# Reading an antibody interface on a DsrE/DsrF-like protein

The starting design is an antibody Fv modelled against a DsrE/DsrF-like family protein.

Target: MVLRNIVNLMHEMPDLFIELVVHGAGLSLAVATETTLKDEIADLQDKGVTIAVCQNTMQAQNLTASDLLPGMTMVRAGIAEIVRRQQEGFSYVKP

Starting design: VH: QVQLVQSGAEVKKPGASVKVSCKASGYTFLNSRINWVRQATGQGLEWMGWMNPYTGKTGYAQKFQGRVTMTRNTSISTAYMELSSLRSEDTAVYYCARIDLGADPRLANAMDVWGQGTTVTVSS VL: QSVLTQPPSVSAAPGQKVTISCSGSSSNIGRLFVYWYQQLPGTAPKLLIYSNNYRASGIPDRFSGSKSGTSATLGITGLQTGDEADYYCGTFDPDDNRRWVFGGGTKLTVL

Predicted starting complex, target first:
Amino acid sequence: MVLRNIVNLMHEMPDLFIELVVHGAGLSLAVATETTLKDEIADLQDKGVTIAVCQNTMQAQNLTASDLLPGMTMVRAGIAEIVRRQQEGFSYVKP
Amino acid sequence: QVQLVQSGAEVKKPGASVKVSCKASGYTFLNSRINWVRQATGQGLEWMGWMNPYTGKTGYAQKFQGRVTMTRNTSISTAYMELSSLRSEDTAVYYCARIDLGADPRLANAMDVWGQGTTVTVSS
Amino acid sequence: QSVLTQPPSVSAAPGQKVTISCSGSSSNIGRLFVYWYQQLPGTAPKLLIYSNNYRASGIPDRFSGSKSGTSATLGITGLQTGDEADYYCGTFDPDDNRRWVFGGGTKLTVL
Repeated sequence: MVLRNIVNLMHEMPDLFIELVVHGAGLSLAVATETTLKDEIADLQDKGVTIAVCQNTMQAQNLTASDLLPGMTMVRAGIAEIVRRQQEGFSYVKP
Repeated sequence: QVQLVQSGAEVKKPGASVKVSCKASGYTFLNSRINWVRQATGQGLEWMGWMNPYTGKTGYAQKFQGRVTMTRNTSISTAYMELSSLRSEDTAVYYCARIDLGADPRLANAMDVWGQGTTVTVSS
Repeated sequence: QSVLTQPPSVSAAPGQKVTISCSGSSSNIGRLFVYWYQQLPGTAPKLLIYSNNYRASGIPDRFSGSKSGTSATLGITGLQTGDEADYYCGTFDPDDNRRWVFGGGTKLTVL
């Protein structure tokens, strides 16, 4: 569902910067041994979607970067990243 | 230091094949995409295709479809481009260039690091 | 016939300003991000401007990019002899085989 909405957005607006912020319960999406969406995530990255992963959530779950799918951007706190991007003019869209 | 180091110059006869290597260092190879671009002497840049080091998926420019194969060996962080049925028109400098996935969303899709180039000369 | 059309050459004196145009269509520049690459003599291309108007790391602010309609422009102020190079515009299409298309290039001469 979430990934399909992102693909539709990119098709309609191909000159848009897209960052998918993964935090909280959503972290399993990016964990290599847990995710069922490896190919879909790789396809989004191939299209230019940045996937940001919350380090605070990782620490809370005793995970490190080596546990993640490749190509993730590390951000200290997912909530703060969302706020920072909005201050920079990004639109927030809850998938 | 992030860099892409390419194999040395090649001299080939028409009809032969060439395989150019591109070794990545200073970053995580799987966190990137590799493009191949060539440039004949005194000419512009010509995109040949892309390769995803994580999945192995490729996409080729129509001009090269059927003659080009782009591969990688992830254990040594190296991408390869092989061009077959060489002609004199294939004489060019061949570049690899990366797109870094972990970069700022504004930098997404940019070819931010290029190899030094590999001269391939096709002559009879 | 390059899909993206650039003048073959431009020139200006040191300290002056120059612009390099890149003309396309609604199917490329009109809907896609534009990139600029600098190629100094005998070297590989180097990323100069990405996503229409952002400067790559280490690129001084006398280099600028802009886009309007189906055209893009690279601006260079305070020209230096070290700016003599070939300049290429390019587009990336995520929906069309992740294809890159380059302009034909513009040779900048600083006289």

Binder residues are labelled heavy or light, and numbering is sequential along each chain. Heavy CDR-H3 reaches target Arg85, Glu88 and Phe90, while light CDR-L1 covers the target loop from Pro14 to Phe17. Both chains meet around target Asp46 and Lys47.

Every structure here is computed, so read each binding effect as a prediction, not a measurement. Each variant is compared with the baseline, the best design so far.

## Heavy R33Y, A103V and P105D

Heavy Arg33 forms a salt bridge with target Asp46, heavy Ala103 grazes target Thr50 and Thr73, and heavy Pro105 nestles among target Glu19, Thr50, Arg85 and Phe90. Are these mutations a good or bad idea?

Result: A bad idea; predicted binding drops.

No reliable pose emerges. Aspartate near target Glu19 may be repelled, but the mutations cannot be judged separately.

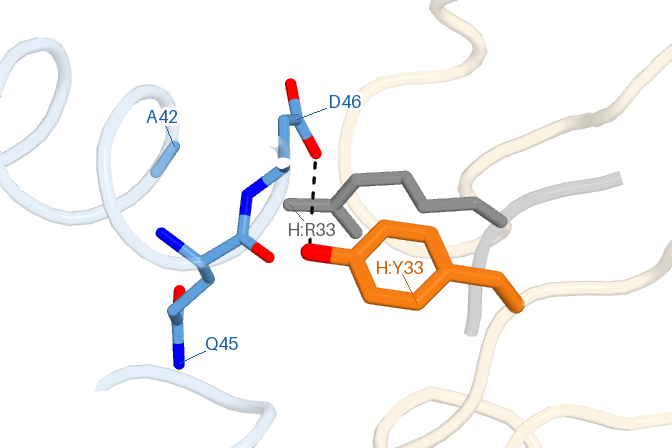
Heavy R33Y near target Gln45 and Asp46, with the old side chain gray, the new one orange and target residues blue. In every panel, a dashed line is a polar contact in that particular model; the text counts only contacts that most of the models share.

## Heavy R33K

Suppose heavy Arg33, paired with target Asp46, becomes lysine. Would the antibody be a poorer binder?

Result: No, it is predicted to be a better one, and becomes the baseline.

Heavy Lys33 trades the salt bridge for a hydrogen bond to the backbone of target Asp46, and heavy Asn52 now packs against that residue too. The slimmer side chain may let its neighbours settle.

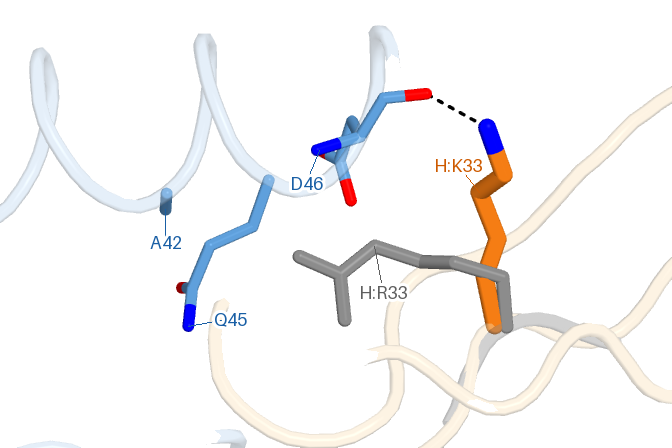
Heavy R33K beside target Ala42, Gln45 and Asp46.

## Heavy R106L

Heavy Arg106 rests on target Phe17 and pairs with target Glu88, despite the nearby positive charge of target Arg85. Would you expect leucine to destabilise the complex?

Result: Yes, the modelled complex is greatly destabilised.

The pose is uncertain, but leucine cannot offer target Glu88 a polar partner, which probably matters.

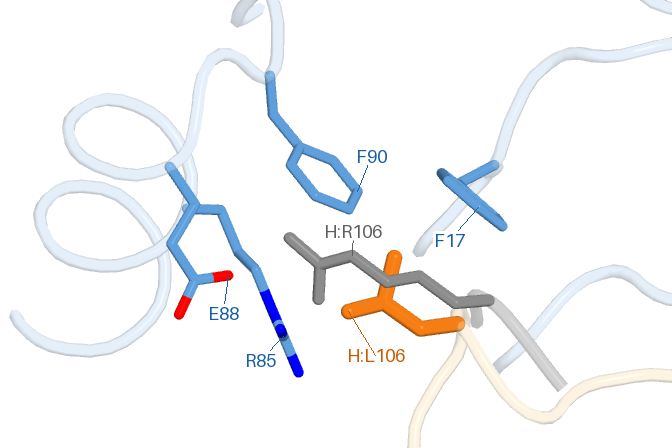
Heavy R106L among target Phe17, Arg85, Glu88 and Phe90.

## Heavy L101R

Heavy Leu101 lies against target Gln45. With arginine there, would the complex be more or less stable?

Result: Much less stable, by prediction.

No trustworthy placement is found. A long, charged side chain may fit poorly in this space.

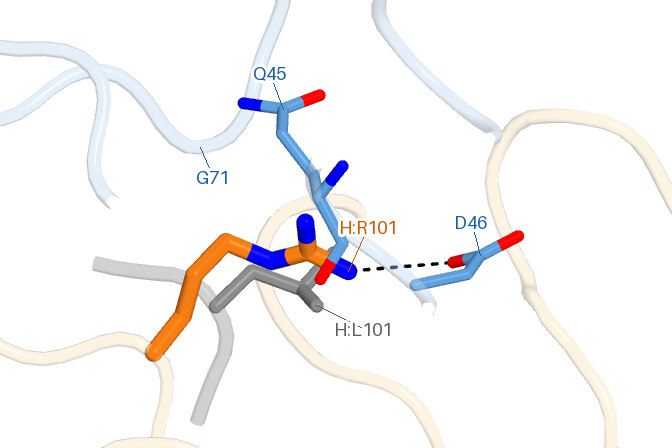
Heavy L101R near target Gln45, Asp46 and Gly71.

## Heavy P105N with light F33D and P94F

Heavy Pro105 sits against target Phe90 and its neighbours, light Phe33 covers target Asp15 to Phe17, and light Pro94 touches target Met10 and Lys47. Does replacing them raise, lower or preserve binding?

Result: It sharply lowers predicted binding.

The new contacts are unresolved. Losing both prolines could reshape the loops, while light Asp33 would face the like charge of target Asp15.

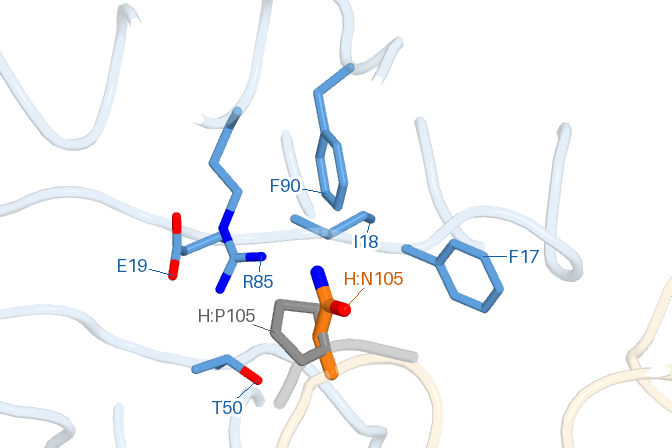
Heavy P105N overlaid on the earlier pose, near target Glu19, Thr50, Arg85 and Phe90.

## Heavy R106I with light F33K and S51Q

Heavy Arg106, light Phe33 and light Ser51 all touch target Phe17. Is changing them together a good or bad idea?

Result: A bad idea; computed binding falls steeply.

The antibody finds no convincing pose, perhaps because the packing around target Phe17 is disturbed from several sides.

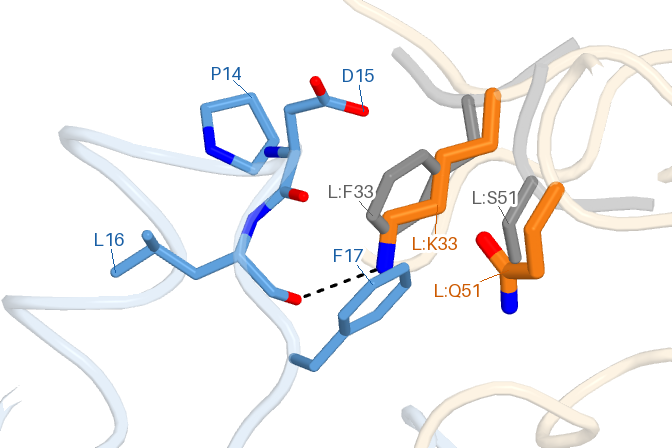
Light F33K and S51Q beside target Pro14 to Phe17.

## Heavy K33Q and R106H with light F33Y

Heavy Lys33 holds target Asp46, heavy Arg106 pairs with target Glu88, and light Phe33 covers target Asp15 to Phe17. Suppose all three change: is this a poorer binder?

Result: Yes, a far poorer one is predicted.

Without a dependable pose, the cause is unclear. Removing positive charges near acidic target residues may contribute.

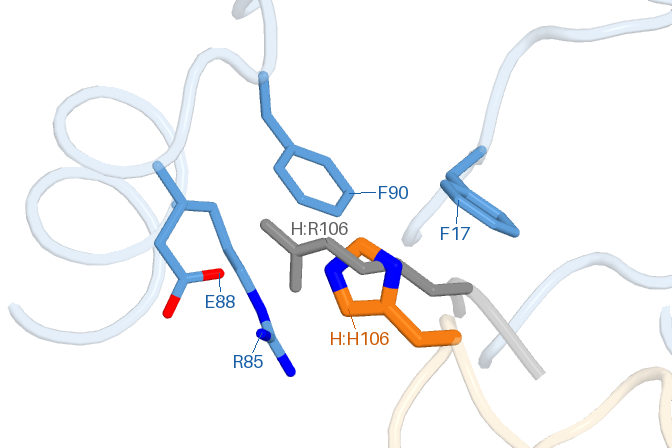
Heavy R106H near target Phe17, Arg85 and Glu88.

## Light P94E

Light Pro94 leans on target Met10 and Lys47. Would you expect glutamate to destabilise the complex?

Result: Yes, predicted stability falls greatly.

Pairing with target Lys47 looks plausible, yet no firm pose supports it. Proline's hold on the loop's shape may matter more.

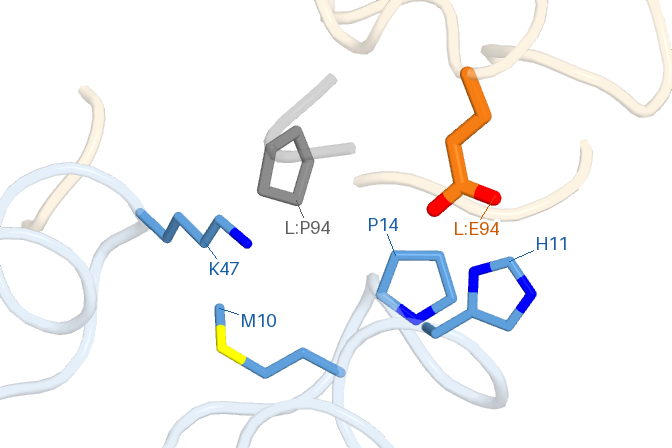
Light P94E overlaid on the earlier pose, near target Met10 and Lys47.

## Heavy R106I

Heavy Arg106 spans target Phe17 and Glu88. With isoleucine as the only change, would the complex be more or less stable?

Result: Less stable in the model.

Its placement is uncertain. Like leucine, isoleucine offers hydrophobic surface but presumably leaves target Glu88 unpartnered.

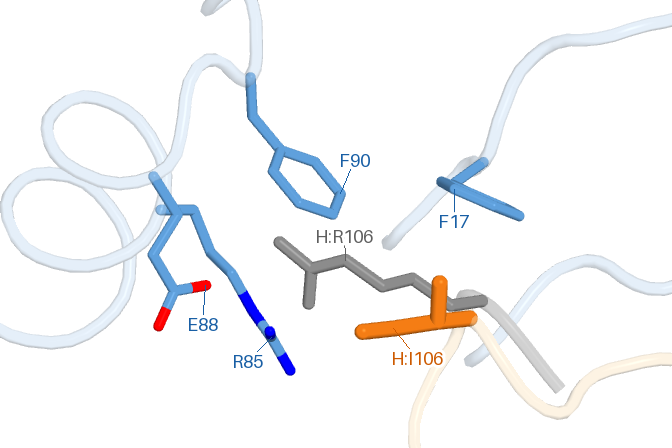
Heavy R106I near target Phe17, Glu88 and Phe90.

## Heavy G102T

The backbone of heavy Gly102 hydrogen-bonds to target Thr73. Consider threonine: does it raise, lower or preserve binding?

Result: It raises predicted binding and joins the baseline.

Heavy Thr102 keeps that bond and adds packing against target Gly71. Its branched side chain may also steady the loop.

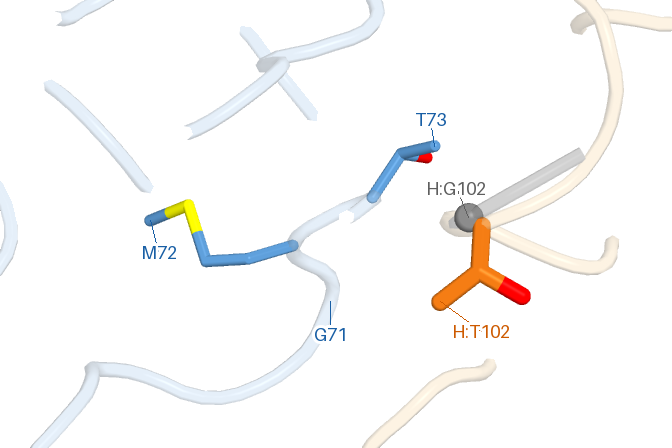
Heavy G102T beside target Gly71, Met72 and Thr73.

## Heavy N31D and T102G with light F33Y

Heavy Asn31 and Thr102 both touch target Gly71, while light Phe33 lies along target Asp15 to Phe17. Good idea or bad?

Result: Bad; predicted binding drops a long way.

Heavy Asp31 keeps the old contacts, and light Tyr33 adds a hydrogen bond to the backbone of target Asp15. However, heavy Gly102 gives up its packing, and light CDR-L3 loses contacts with target Met10 and His11. Undoing the threonine probably explains part of the drop.

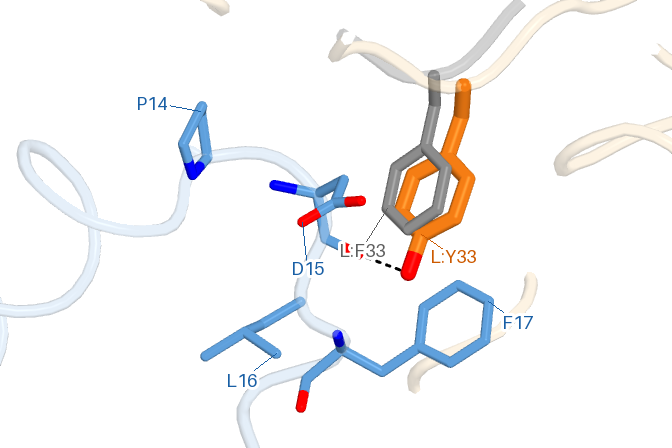
Light F33Y against target Pro14 to Phe17.

## Heavy N109L

Heavy Asn109 only brushes target Asp46, Lys47 and Gly48. Suppose it were leucine: would the antibody bind more poorly?

Result: Yes, it is predicted to.

Heavy Leu109 packs against target Gly48, and heavy Lys57 gains a salt bridge to target Asp43. These gains do not explain the loss.

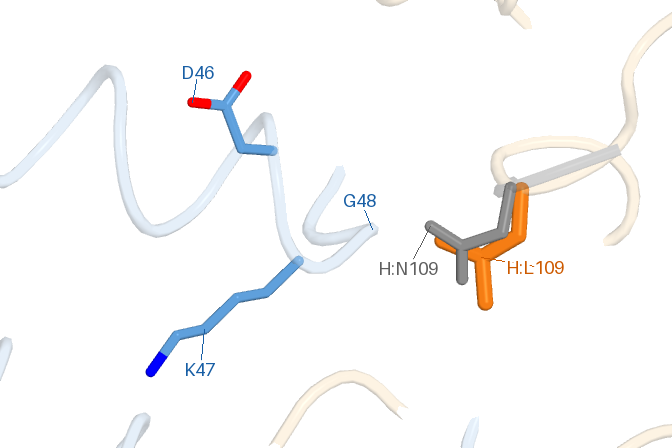
Heavy N109L beside target Asp46, Lys47 and Gly48.

## Heavy L101Q and N109D with light R98A

Heavy Leu101 touches target Gln45, heavy Asn109 skims target Asp46 to Gly48, and light Arg98 pairs with target Asp43. Would you expect these mutations to destabilise the complex?

Result: Yes, severely, according to the prediction.

No clear pose remains. Adding negative charge and removing positive charge may suit this acidic stretch poorly.

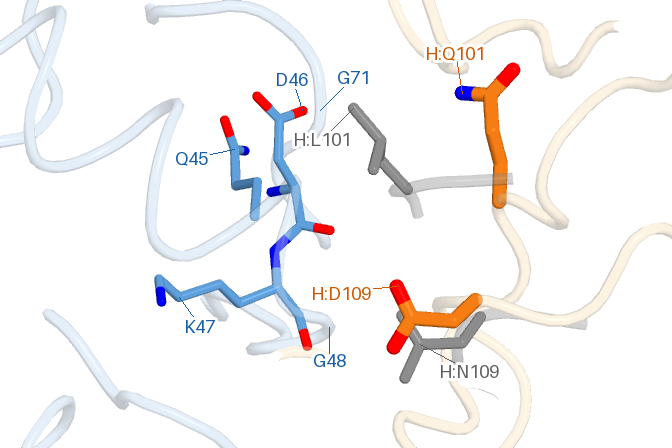
Heavy L101Q and N109D overlaid on the earlier pose, near target Gln45 to Gly48.

## Heavy T55A

Heavy Thr55 makes only glancing contact with target Ala42. With alanine, would the complex be more or less stable?

Result: Far less stable, as computed.

Heavy Ala55 has no lasting contact. Elsewhere, heavy Asn52 and light Pro94 lose packing, while light Asn97 gains contact with target Lys47. The antibody may shift as a whole, since the local change hardly explains so large a loss.

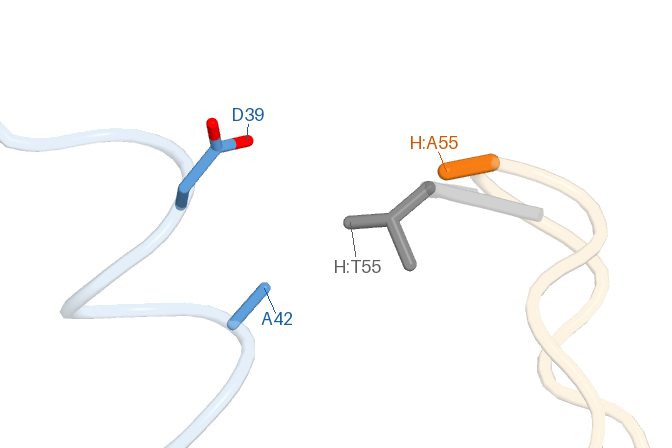
Heavy T55A near target Asp39 and Ala42.

## Heavy N31S, D104S and R106Y

Heavy Asn31 hydrogen-bonds to target Gly71, while heavy Asp104 and Arg106 form salt bridges with target Arg85 and Glu88, respectively. Does this set raise, lower or preserve binding?

Result: It roughly preserves predicted binding, and the baseline stays.

Heavy Ser31 keeps the hydrogen bond, but heavy Ser104 scarcely reaches the target. Heavy Tyr106 packs against target Phe17 and Phe90 and hydrogen-bonds to target Glu88. Its ring and polar tip may provide what leucine and isoleucine cannot.

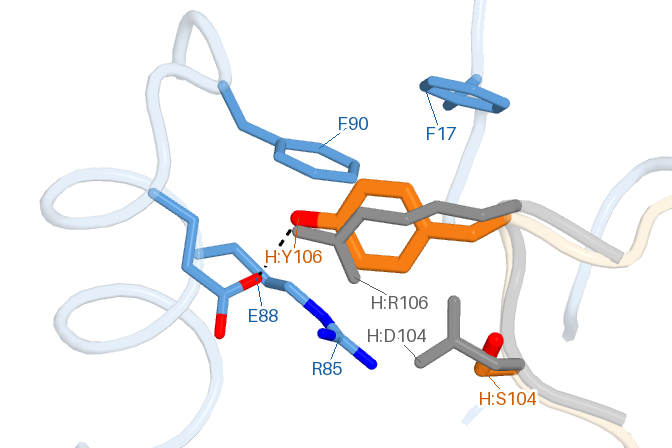
Heavy R106Y and D104S among target Phe17, Arg85, Glu88 and Phe90.

## Heavy W50L with light L32W and F33I

Heavy Trp50 rests on target Asp46, light Leu32 on target Pro14, and light Phe33 on target Asp15 to Phe17. Is this reshuffle a good or bad idea?

Result: A bad idea; expected binding falls sharply.

Light Trp32 still meets target Pro14, but heavy Leu50 loses target Asp46 and light Ile33 loses target Leu16. That missing packing may outweigh new polar contacts with target His11 and Asp15.

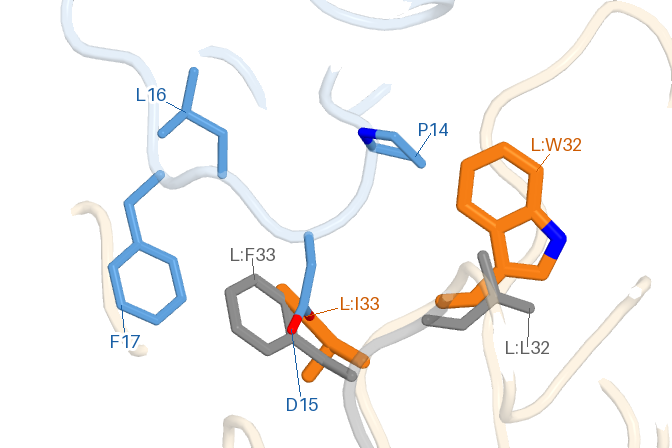
Light F33I and L32W along target Pro14 to Phe17.

## Heavy N109R with light L32Y and R98S

Heavy Asn109 grazes target Asp46 to Gly48, light Leu32 touches target Pro14, and light Arg98 pairs with target Asp43 while crowding the positive target Lys47. Suppose all three change: is this a poorer binder?

Result: No, a better one is predicted, and all three enter the baseline.

Heavy Arg109 and light Ser98 hydrogen-bond to the backbones of target Lys47 and Asp46, respectively. Light Tyr32 stays on target Pro14, and light Arg31 gains a bond to the backbone of target His11. These bonds and reduced repulsion may help, though no single mutation can take credit.

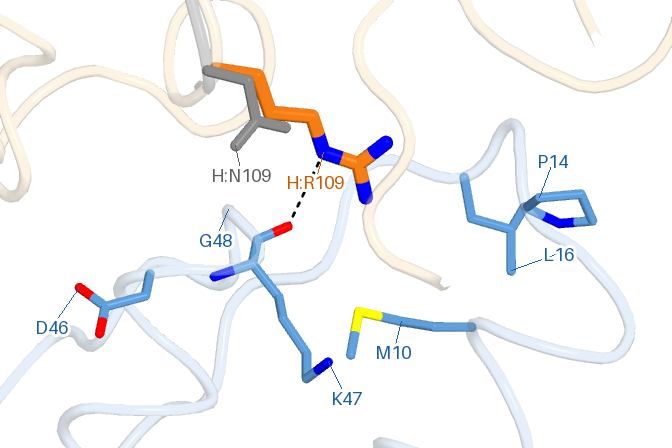
Heavy N109R near target Asp46, Lys47 and Gly48.

## Heavy T55H and K57N with light F33W

Heavy Thr55 skims target Asp39 and Ala42, heavy Lys57 just reaches target Asp39, and light Phe33 covers target Asp15 to Phe17. Would you expect these mutations to destabilise the complex?

Result: Yes, the predicted loss is large.

Light Trp33 keeps the loop contacts, heavy His55 remains marginal, and heavy Asn57 makes no steady contact. Heavy Asn52 loses its packing on target Asp46, but the contacts do not clearly explain the size of the drop.

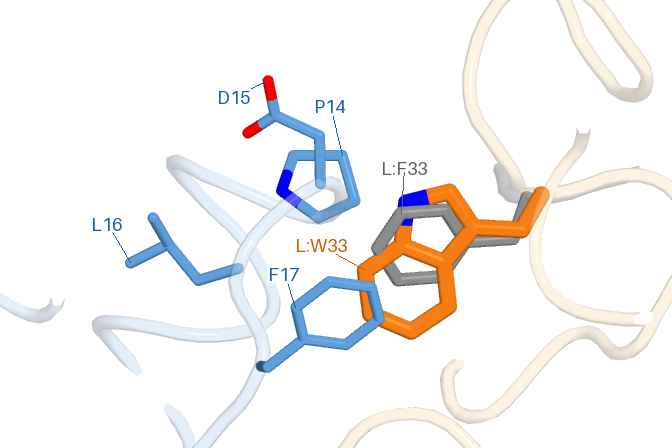
Light F33W beside target Pro14 to Phe17.

## The best design

The top variant carries heavy R33K, G102T and N109R with light L32Y and R98S. It is predicted to bind far better than the start, with moderate confidence in the modelled interface.

Final design: VH: QVQLVQSGAEVKKPGASVKVSCKASGYTFLNSKINWVRQATGQGLEWMGWMNPYTGKTGYAQKFQGRVTMTRNTSISTAYMELSSLRSEDTAVYYCARIDLTADPRLARAMDVWGQGTTVTVSS VL: QSVLTQPPSVSAAPGQKVTISCSGSSSNIGRYFVYWYQQLPGTAPKLLIYSNNYRASGIPDRFSGSKSGTSATLGITGLQTGDEADYYCGTFDPDDNSRWVFGGGTKLTVL

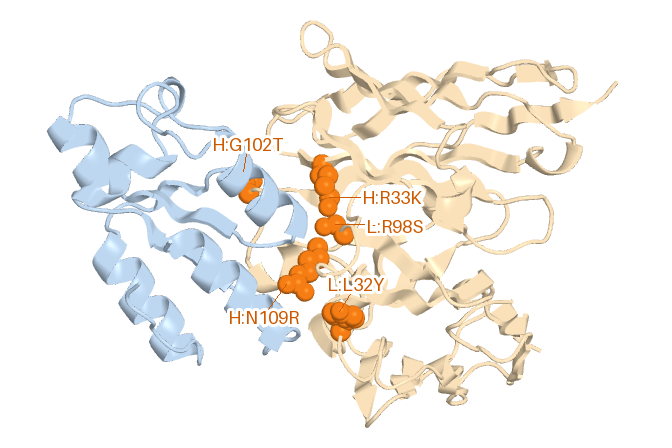
The final complex, with the target pale blue, the binder pale orange and side chains that differ from the start as orange spheres.

## What this target wants

The predictions favor hydrogen bonds to the target's backbone: heavy Lys33 and light Ser98 to target Asp46, and heavy Arg109 to target Lys47. They also favor compact packing from heavy Leu101 and Thr102 against target Gln45 and Gly71.

Heavy position 106 appears to need both packing surface and a polar tip for target Glu88, as arginine or, in one combination, tyrosine supplies. Light Pro94 and heavy Thr55 are best kept. So, tentatively, are light Phe33 and heavy Trp50 and Pro105, whose rings are replaced only alongside other mutations.

The predictions argue against aliphatic residues at heavy 106 or 109, arginine at heavy 101 and glutamate at light 94. Extra contacts alone are a poor guide, since several variants gain them and still lose predicted binding.